# Designing a minibinder for RNA 2',3'-cyclic phosphodiesterase

The target is a bacterial RNA 2',3'-cyclic phosphodiesterase.

Target sequence: MIRSFLAIDLPERQKEVVADYIQELRGVPSKIKWVSPHQTHLTLKFFGSITPETVEKISQTLSPVISDYLRFHLTLKGLSAFPNLFRPRVIWIGLEGEIENLQGLHRTIELALVPLGIPKDDRVFQGHLTLGRNKDTQINEPLYRGLSEGLEKETAPFVVEELILFRSDLKPSGPVYTKLEVFPLKKE

Starting binder: GRITVFVQPIEEKDGRRRLPVTVDDEDDPVNRSYVLDLDSPDPYAPLEPEIARALRNVTGPGEVVIER

Predicted starting complex, target first:
């Protein structure tokens, strides 16, 4: 069994900007477990634990579908939190840009996977990028201020050039992601 | 490992009830956010069965913890 998911991996420039945002927030005393910047990605679909045979079927099914989908631009914008900035349990950065294209890609993938018996997700896809997880339930006003100052933070636009099917393995040092397959999107 | 589901208040958009949830898996911190359509035939179909079962018993916003 292989834990697997399909995602957009951020370009290195955007990962560096995310790392800088995290570093700024680390300057505030807190008990947040920050995500490693090199592990940041936008997940389109989580498959859970699947067989190697199912991984192969997913790859064969998605390759022609993704290669016909035109590339588009996204921007990371707005530090935020669930359930809110005052009691942040999950800290994240939002998505802007060609969101309709992202949602169209998500729907295209969902439809393509139905013949494999993979449940279709009919909801409107909304993506955001998790930066950290807070285990502390106590109010932390300096953290609230730091997050509030980040509401307008924005990266340069980037092109979604490929999707990646990842394998996830839990190790003592944290999760390790391995690329199983790379799916290029169509150039103009 | 431990799964935490952050359940937000039900939203109404375009005449349909929607339930925003965020799934945090300790073993695989993959970014998973869903806006479930409560008026669909199977609102929880996108979720793993154990998460779907846990959410069917939820009466309001909050956190649902699932130990694996």
């Amino acid at each position: 069994m292989i834990r697997s998911f399909l995602a957009i991996d951020l370009p290195e420039r955007q990962k560096e900007v995310v790392a800088d945002y995290i570093q700024e927030l680390r300057g505030v005393p807190s008990k947040i477990k920050w995500v490693s910047p090199h592990q940041t990605h936008l997940t389109l679909k989580f498959f859970g634990s699947i067989t190697p045979e199912t991984v192969e079927k997913i790859s064969q099914t998605l390759s022609p579908v993704i290669s016909d989908y035109l590339r588009f631009h996204l921007t990371l914008k707005g530090l935020s939190a669930f359930p809110n900035l005052f009691r942040p349990r999950v800290i994240w950065i939002g998505l802007e840009g060609e969101i309709e294209n992202l949602q169209g890609l998500h729907r295209t993938i969902e439809l393509a996977l139905v013949p494999l018996g993979i449940p279709k997700d009919d909801r409107v896809f909304q993506g955001h990028l998790t930066l950290g997880r807070n285990k502390d339930t106590q109010i932390n006003e300096p953290l609230y201020r730091g997050l509030s100052e980040g509401l307008e933070k924005e990266t340069a636009p980037f092109v979604v050039e490929e999707l990646i099917l990842f394998r996830s393995d839990l190790k003592p040092s944290g999760p390790v992601y391995t690329k199983l397959e790379v799916f290029p999107l169509k150039k103009e | 490992g431990r799964i935490t589901v952050f359940v937000q208040p039900i939203e109404e958009k375009d005449g349909r009830r929607r339930l925003p949830v965020t799934v945090d898996d300790e073993d695989d911190p993959v970014n998973r956010s869903y806006v479930l359509d409560l008026d669909s035939p199977d609102p929880y179909a996108p979720l793993e069965p154990e998460i779907a079962r846990a959410l069917r018993n939820v009466t309001g916003p909050g956190e649902v913890v699932i130990e694996r």

Every structure and binding effect described here is computed rather than measured.

## The binder's strands and loops

What happens when binder arginine 2 goes to aspartate in strand 1, and aspartate 24 to lysine in strand 3?

Prediction: The pair is damaging, so the starting design remains the current lead. Both substitutions reverse a charge, but neither design can be placed reliably on the target, so no contact explains the loss.

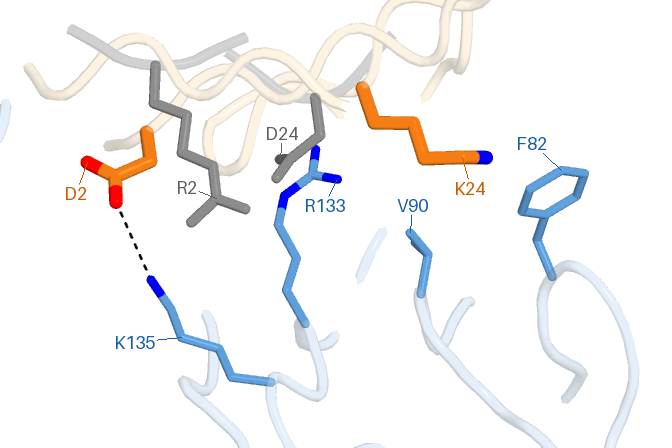
Binder arginine 2 to aspartate and aspartate 24 to lysine (old side chains gray, new ones orange), with target Phe82, Val90, Arg133 and Lys135 in blue. Each close-up shows one of several predicted models, with close polar atoms joined by dashes; the text goes by what most predictions agree on, which may be fewer bonds.

What about changing glutamate 63 to asparagine, in binder strand 5?

Prediction: Binding is essentially unchanged. Removing this negative charge leaves the binder's placement unresolved, and the substitution is not kept.

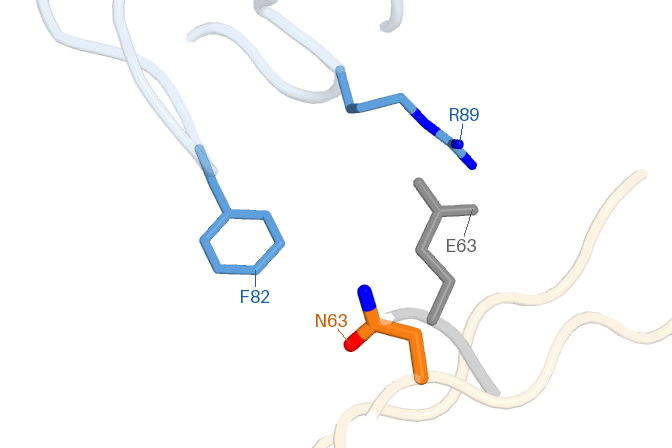
Binder glutamate 63 to asparagine, with target Phe82 and Arg89.

How does the binder fare with two loop substitutions, proline 29 to lysine and alanine 45 to leucine?

Prediction: Binding is reduced, and both are dropped. Losing proline may loosen a loop, but without a dependable complex neither substitution can be blamed.

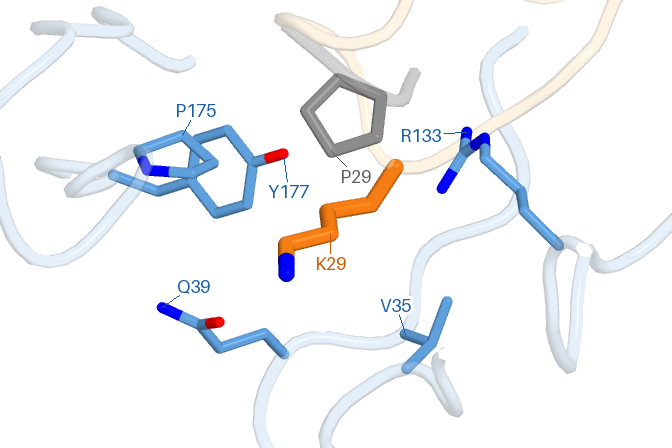
Binder proline 29 to lysine, with target Val35, Gln39 and Pro175.

What follows from changing serine 33 to threonine in binder strand 4?

Prediction: It is tolerated, with no gain to carry forward. Threonine keeps the hydroxyl and adds a methyl group, and how the binder docks remains uncertain.

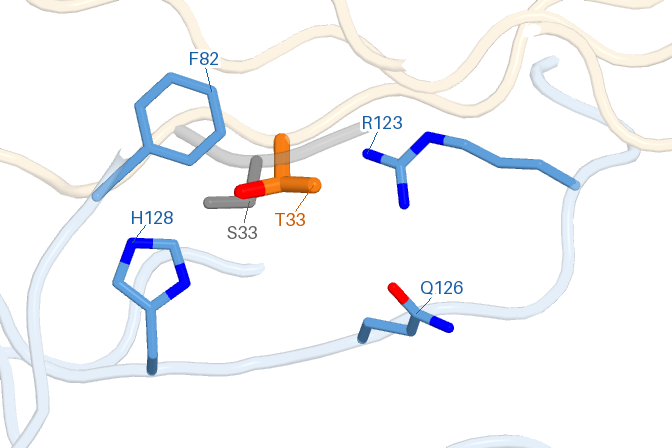
Binder serine 33 to threonine, with target Arg123, Gln126 and His128.

What if binder phenylalanine 6 goes to leucine in strand 1, and glutamine 8 to serine in the following loop?

Prediction: Binding stays about the same, and the current lead stands. Both side chains shrink, with no trustworthy interface against which to judge them.

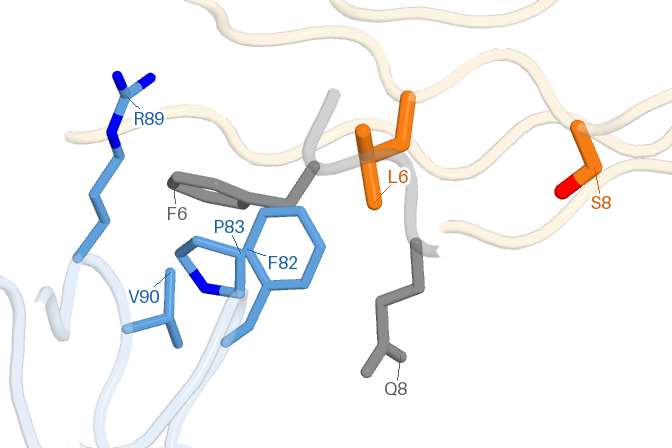
Binder phenylalanine 6 to leucine and glutamine 8 to serine, with target Phe82, Arg89 and Val90.

How do aspartate 25 to asparagine, in binder strand 3, and proline 29 to leucine, in the next loop, work together?

Prediction: They are tolerated but not adopted. Removing a charge and a backbone constraint still yields no settled complex.

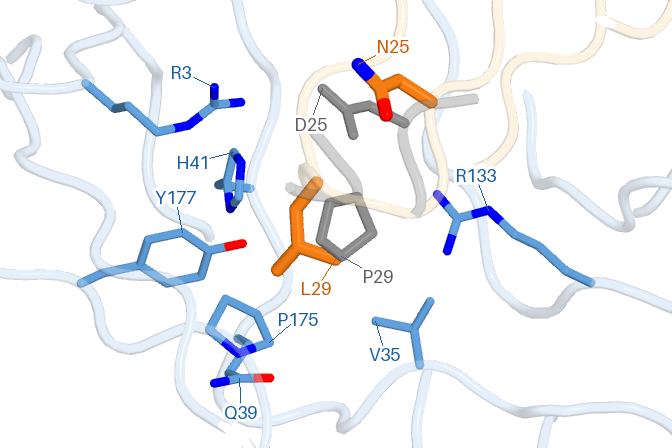
Binder aspartate 25 to asparagine and proline 29 to leucine, with target Val35, Arg133 and Pro175.

What comes of changing the binder's loop residue aspartate 27 to glutamate?

Prediction: Binding is about unchanged, so Asp27 stays. The same charge reaches one carbon farther, and the binder's position remains unclear.

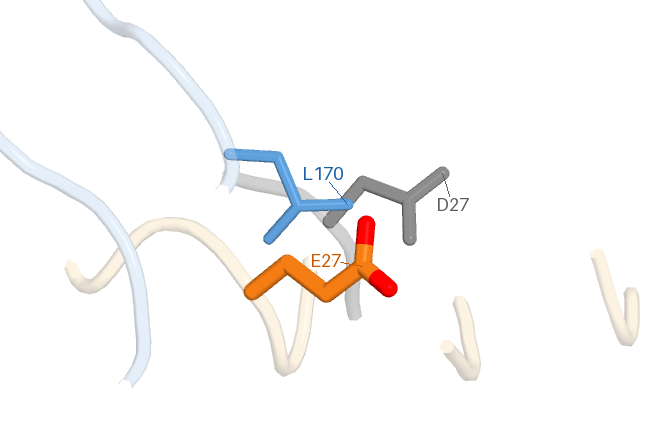
Binder aspartate 27 to glutamate, with target Leu170.

## Around the target's aromatic side chains

What if binder aspartate 24 goes to glutamate in strand 3, and valine 30 to alanine in the following loop?

Prediction: The combination is damaging and is discarded. One substitution lengthens an acid and the other trims nonpolar surface, but there are no reliable contacts to show which matters.

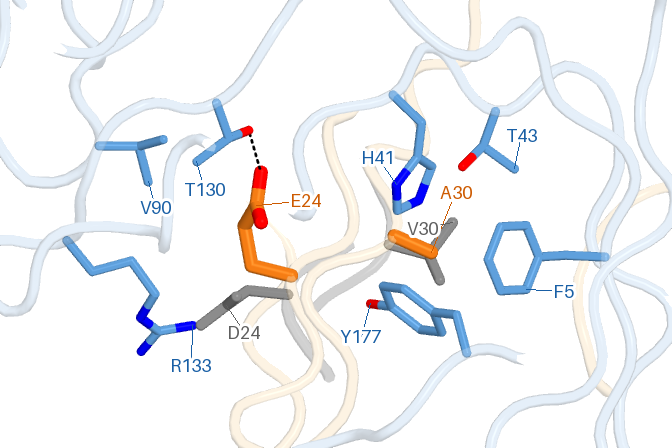
Binder aspartate 24 to glutamate and valine 30 to alanine, with target Phe5, Val90, Arg133 and Tyr177.

What if binder lysine 13 goes to arginine in strand 2, and loop valine 30 to leucine?

Prediction: Binding is improved, and this becomes the current lead. For the first time, the binder has a credible position on the target. Its Leu30 nestles against target Phe5, Phe46 and Tyr177, while its Arg13 only grazes target Asp122 and Val124. Leucine reaches farther than valine and plausibly fills this aromatic patch better, although neither substitution is tested alone.

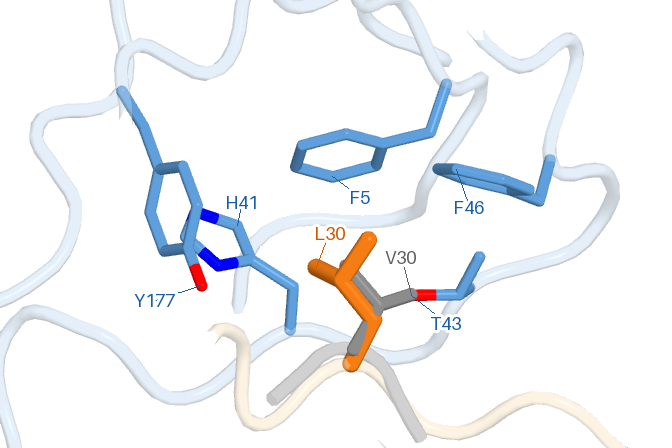
Binder valine 30 to leucine, with target Phe5, Phe46 and Tyr177.

How does the binder respond to phenylalanine 6 to valine, in strand 1, with proline 46 to lysine, in a loop?

Prediction: Binding is sharply reduced, and the pair is rejected. In the current lead, binder Phe6 lies against target Phe82, Arg89 and Val90, and binder Pro46 rests on target Asp121. The variant no longer docks convincingly. Valine may be too small to replace the ring, and lysine may unsettle the loop; either could be responsible.

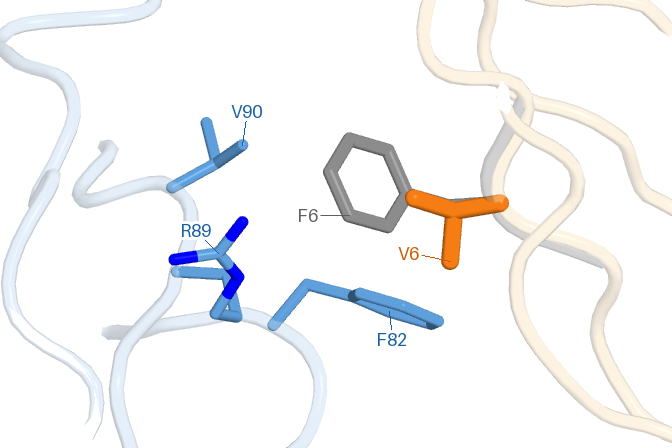
Binder phenylalanine 6 to valine, overlaid on the earlier design's pose, with target Phe82, Arg89 and Val90.

What about threonine 22 to isoleucine and arginine 32 to leucine, in binder strands 3 and 4?

Prediction: Together they are advantageous, and both join the current lead. Binder Thr22 only brushes target His128, whereas Ile22 sits against target Phe82. Binder Leu32 retains arginine's contact with target Phe46 and also reaches Thr43. Nonpolar side chains seem to suit these aromatic surfaces, though the credit cannot be divided.

Elsewhere, binder Glu26 now meets target Arg133, and the backbone of binder Leu30 hydrogen-bonds to target Thr43. In exchange, binder Pro29 leaves target Pro175, and binder Asn31 loses a hydrogen bond to the backbone of target His128.

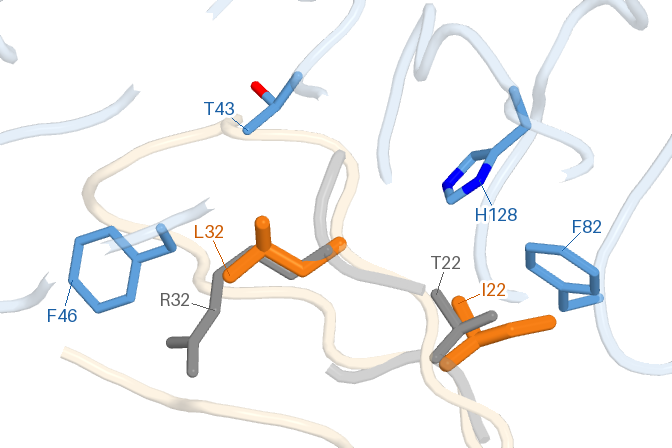
Binder threonine 22 to isoleucine and arginine 32 to leucine, with target Thr43, Phe46, Phe82 and His128.

## Charged contacts and binder strand 4

What results from changing binder phenylalanine 6 to glutamate in strand 1, and loop aspartate 28 to tryptophan?

Prediction: The pair is severely damaging and is not kept. In the current lead, binder Asp28 forms a salt bridge with target Arg3, hydrogen-bonds to target Ser168 and Tyr177, and touches target Leu170. Bulky, uncharged tryptophan is unlikely to reproduce that network. Binder Glu6, meanwhile, puts a charge where a ring meets target Phe82, Arg89 and Val90. The variant cannot be positioned reliably, and either substitution might be the cause.

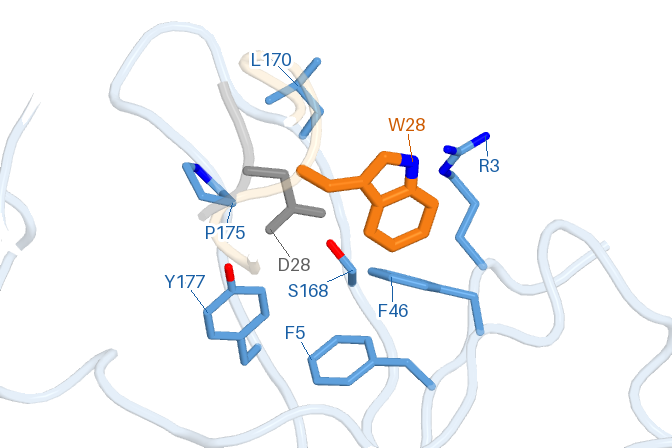
Binder aspartate 28 to tryptophan, with target Arg3, Ser168, Leu170 and Tyr177.

What does valine 35 to glycine do in binder strand 4?

Prediction: Binding is greatly improved, making this the current lead. Binder Val35 leans on target Arg123, whereas Gly35 makes a backbone hydrogen bond to target Asp121. Binder Ile22 also gains contact with target His128, and binder Pro46 with target Pro119. This substitution comes alone, so it earns the credit. Removing the side chain probably lets the strand approach the target's loop more closely.

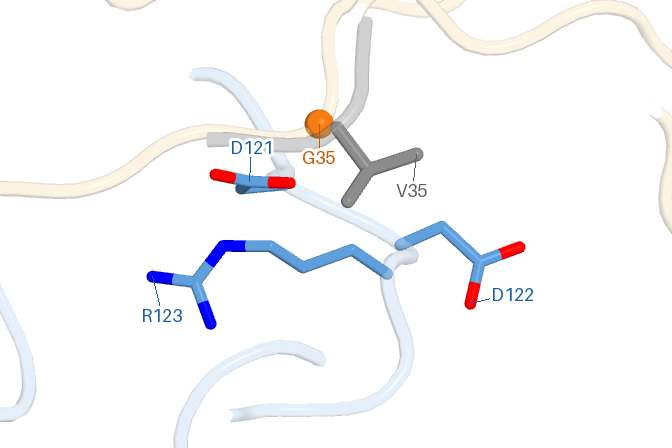
Binder valine 35 to glycine, with target Asp121, Asp122 and Arg123.

What if binder arginine 13 goes to isoleucine in strand 2, and loop glutamate 26 to lysine?

Prediction: Binding is reduced, so the current lead holds. Binder Ile13 loses arginine's contact with target Val124. Binder Glu26 lies along target Arg133 and forms a salt bridge with target Lys135, while Lys26 merely skims Arg133. The backbone hydrogen bond from binder Asp25 to that arginine also disappears.

A new salt bridge from binder Glu11 to target Arg123 and a contact from binder Tyr34 to target Asp121 do not compensate. Charge repulsion at binder position 26 is a likely contributor, but it is not isolated.

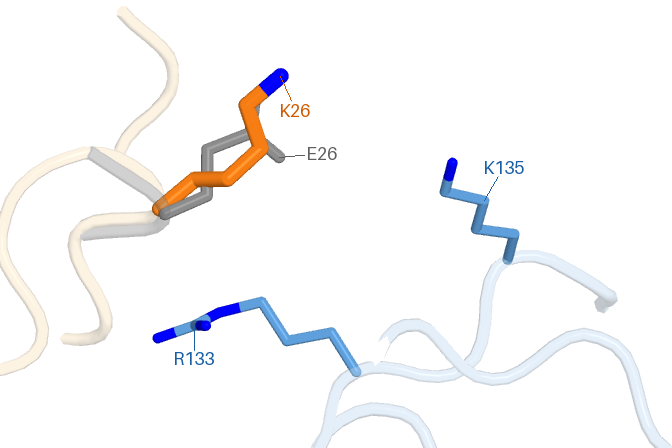
Binder glutamate 26 to lysine, with target Arg133 and Lys135.

How does leucine 32 to lysine fare in binder strand 4?

Prediction: It is strongly damaging, and leucine stays. Binder Leu32 fits against target Thr43 and Phe46, while the lysine variant has no dependable placement. Arginine at this position allows docking in an earlier lead, so positive charge alone may not explain the loss. Leucine's compact, branched, nonpolar shape probably matters too.

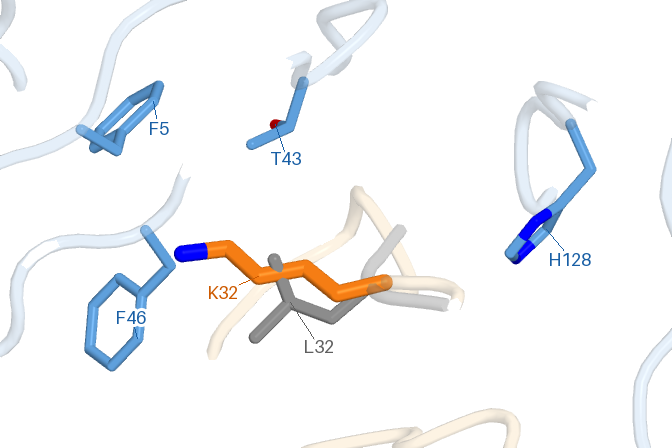
Binder leucine 32 to lysine, overlaid on the earlier design's pose, with target Thr43 and Phe46.

The best design overall carries lysine 13 to arginine, threonine 22 to isoleucine, valine 30 to leucine, arginine 32 to leucine and valine 35 to glycine. Its predicted binding is greatly improved over the start, and its interface is modelled with confidence.

Final binder: GRITVFVQPIEERDGRRRLPVIVDDEDDPLNLSYGLDLDSPDPYAPLEPEIARALRNVTGPGEVVIER

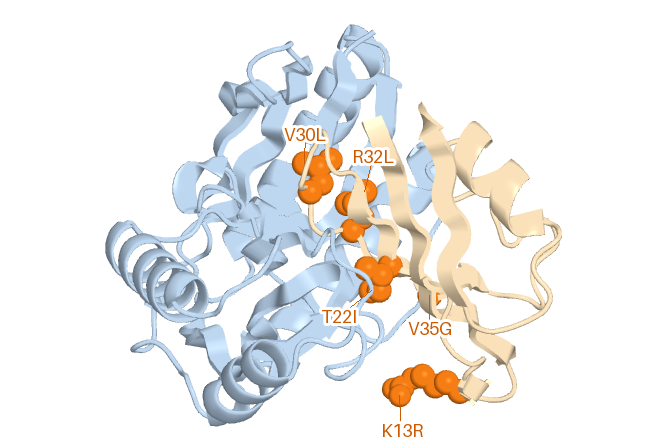
The whole final complex, with the target pale blue, the binder pale orange and side chains that differ from the start as orange spheres.

## What this target wants from a binder

The predictions favor nonpolar side chains on two target patches. Binder Leu30 and Leu32 cover the one formed by target Phe5, Thr43, Phe46 and Tyr177, while binder Phe6 and Ile22 cover the one around target Phe82. At binder position 35, they favor glycine, whose backbone bonds to target Asp121.

The modelled interface also pairs binder acids with target bases: Asp24 with Arg133, Glu26 with Lys135, Asp28 and Glu48 with Arg3, and Glu63 with Arg87. Binder Arg18 pairs with target Asp122, and binder Asn31 hydrogen-bonds to target Thr40, His41 and Thr130, though no round tests either binder residue.

The predictions argue most directly against lysine at binder position 32. Paired substitutions also suggest avoiding valine or glutamate at 6, lysine at 26 and tryptophan at 28. Substitutions tolerated before the binder has a defined position may not be tolerated in the finished interface.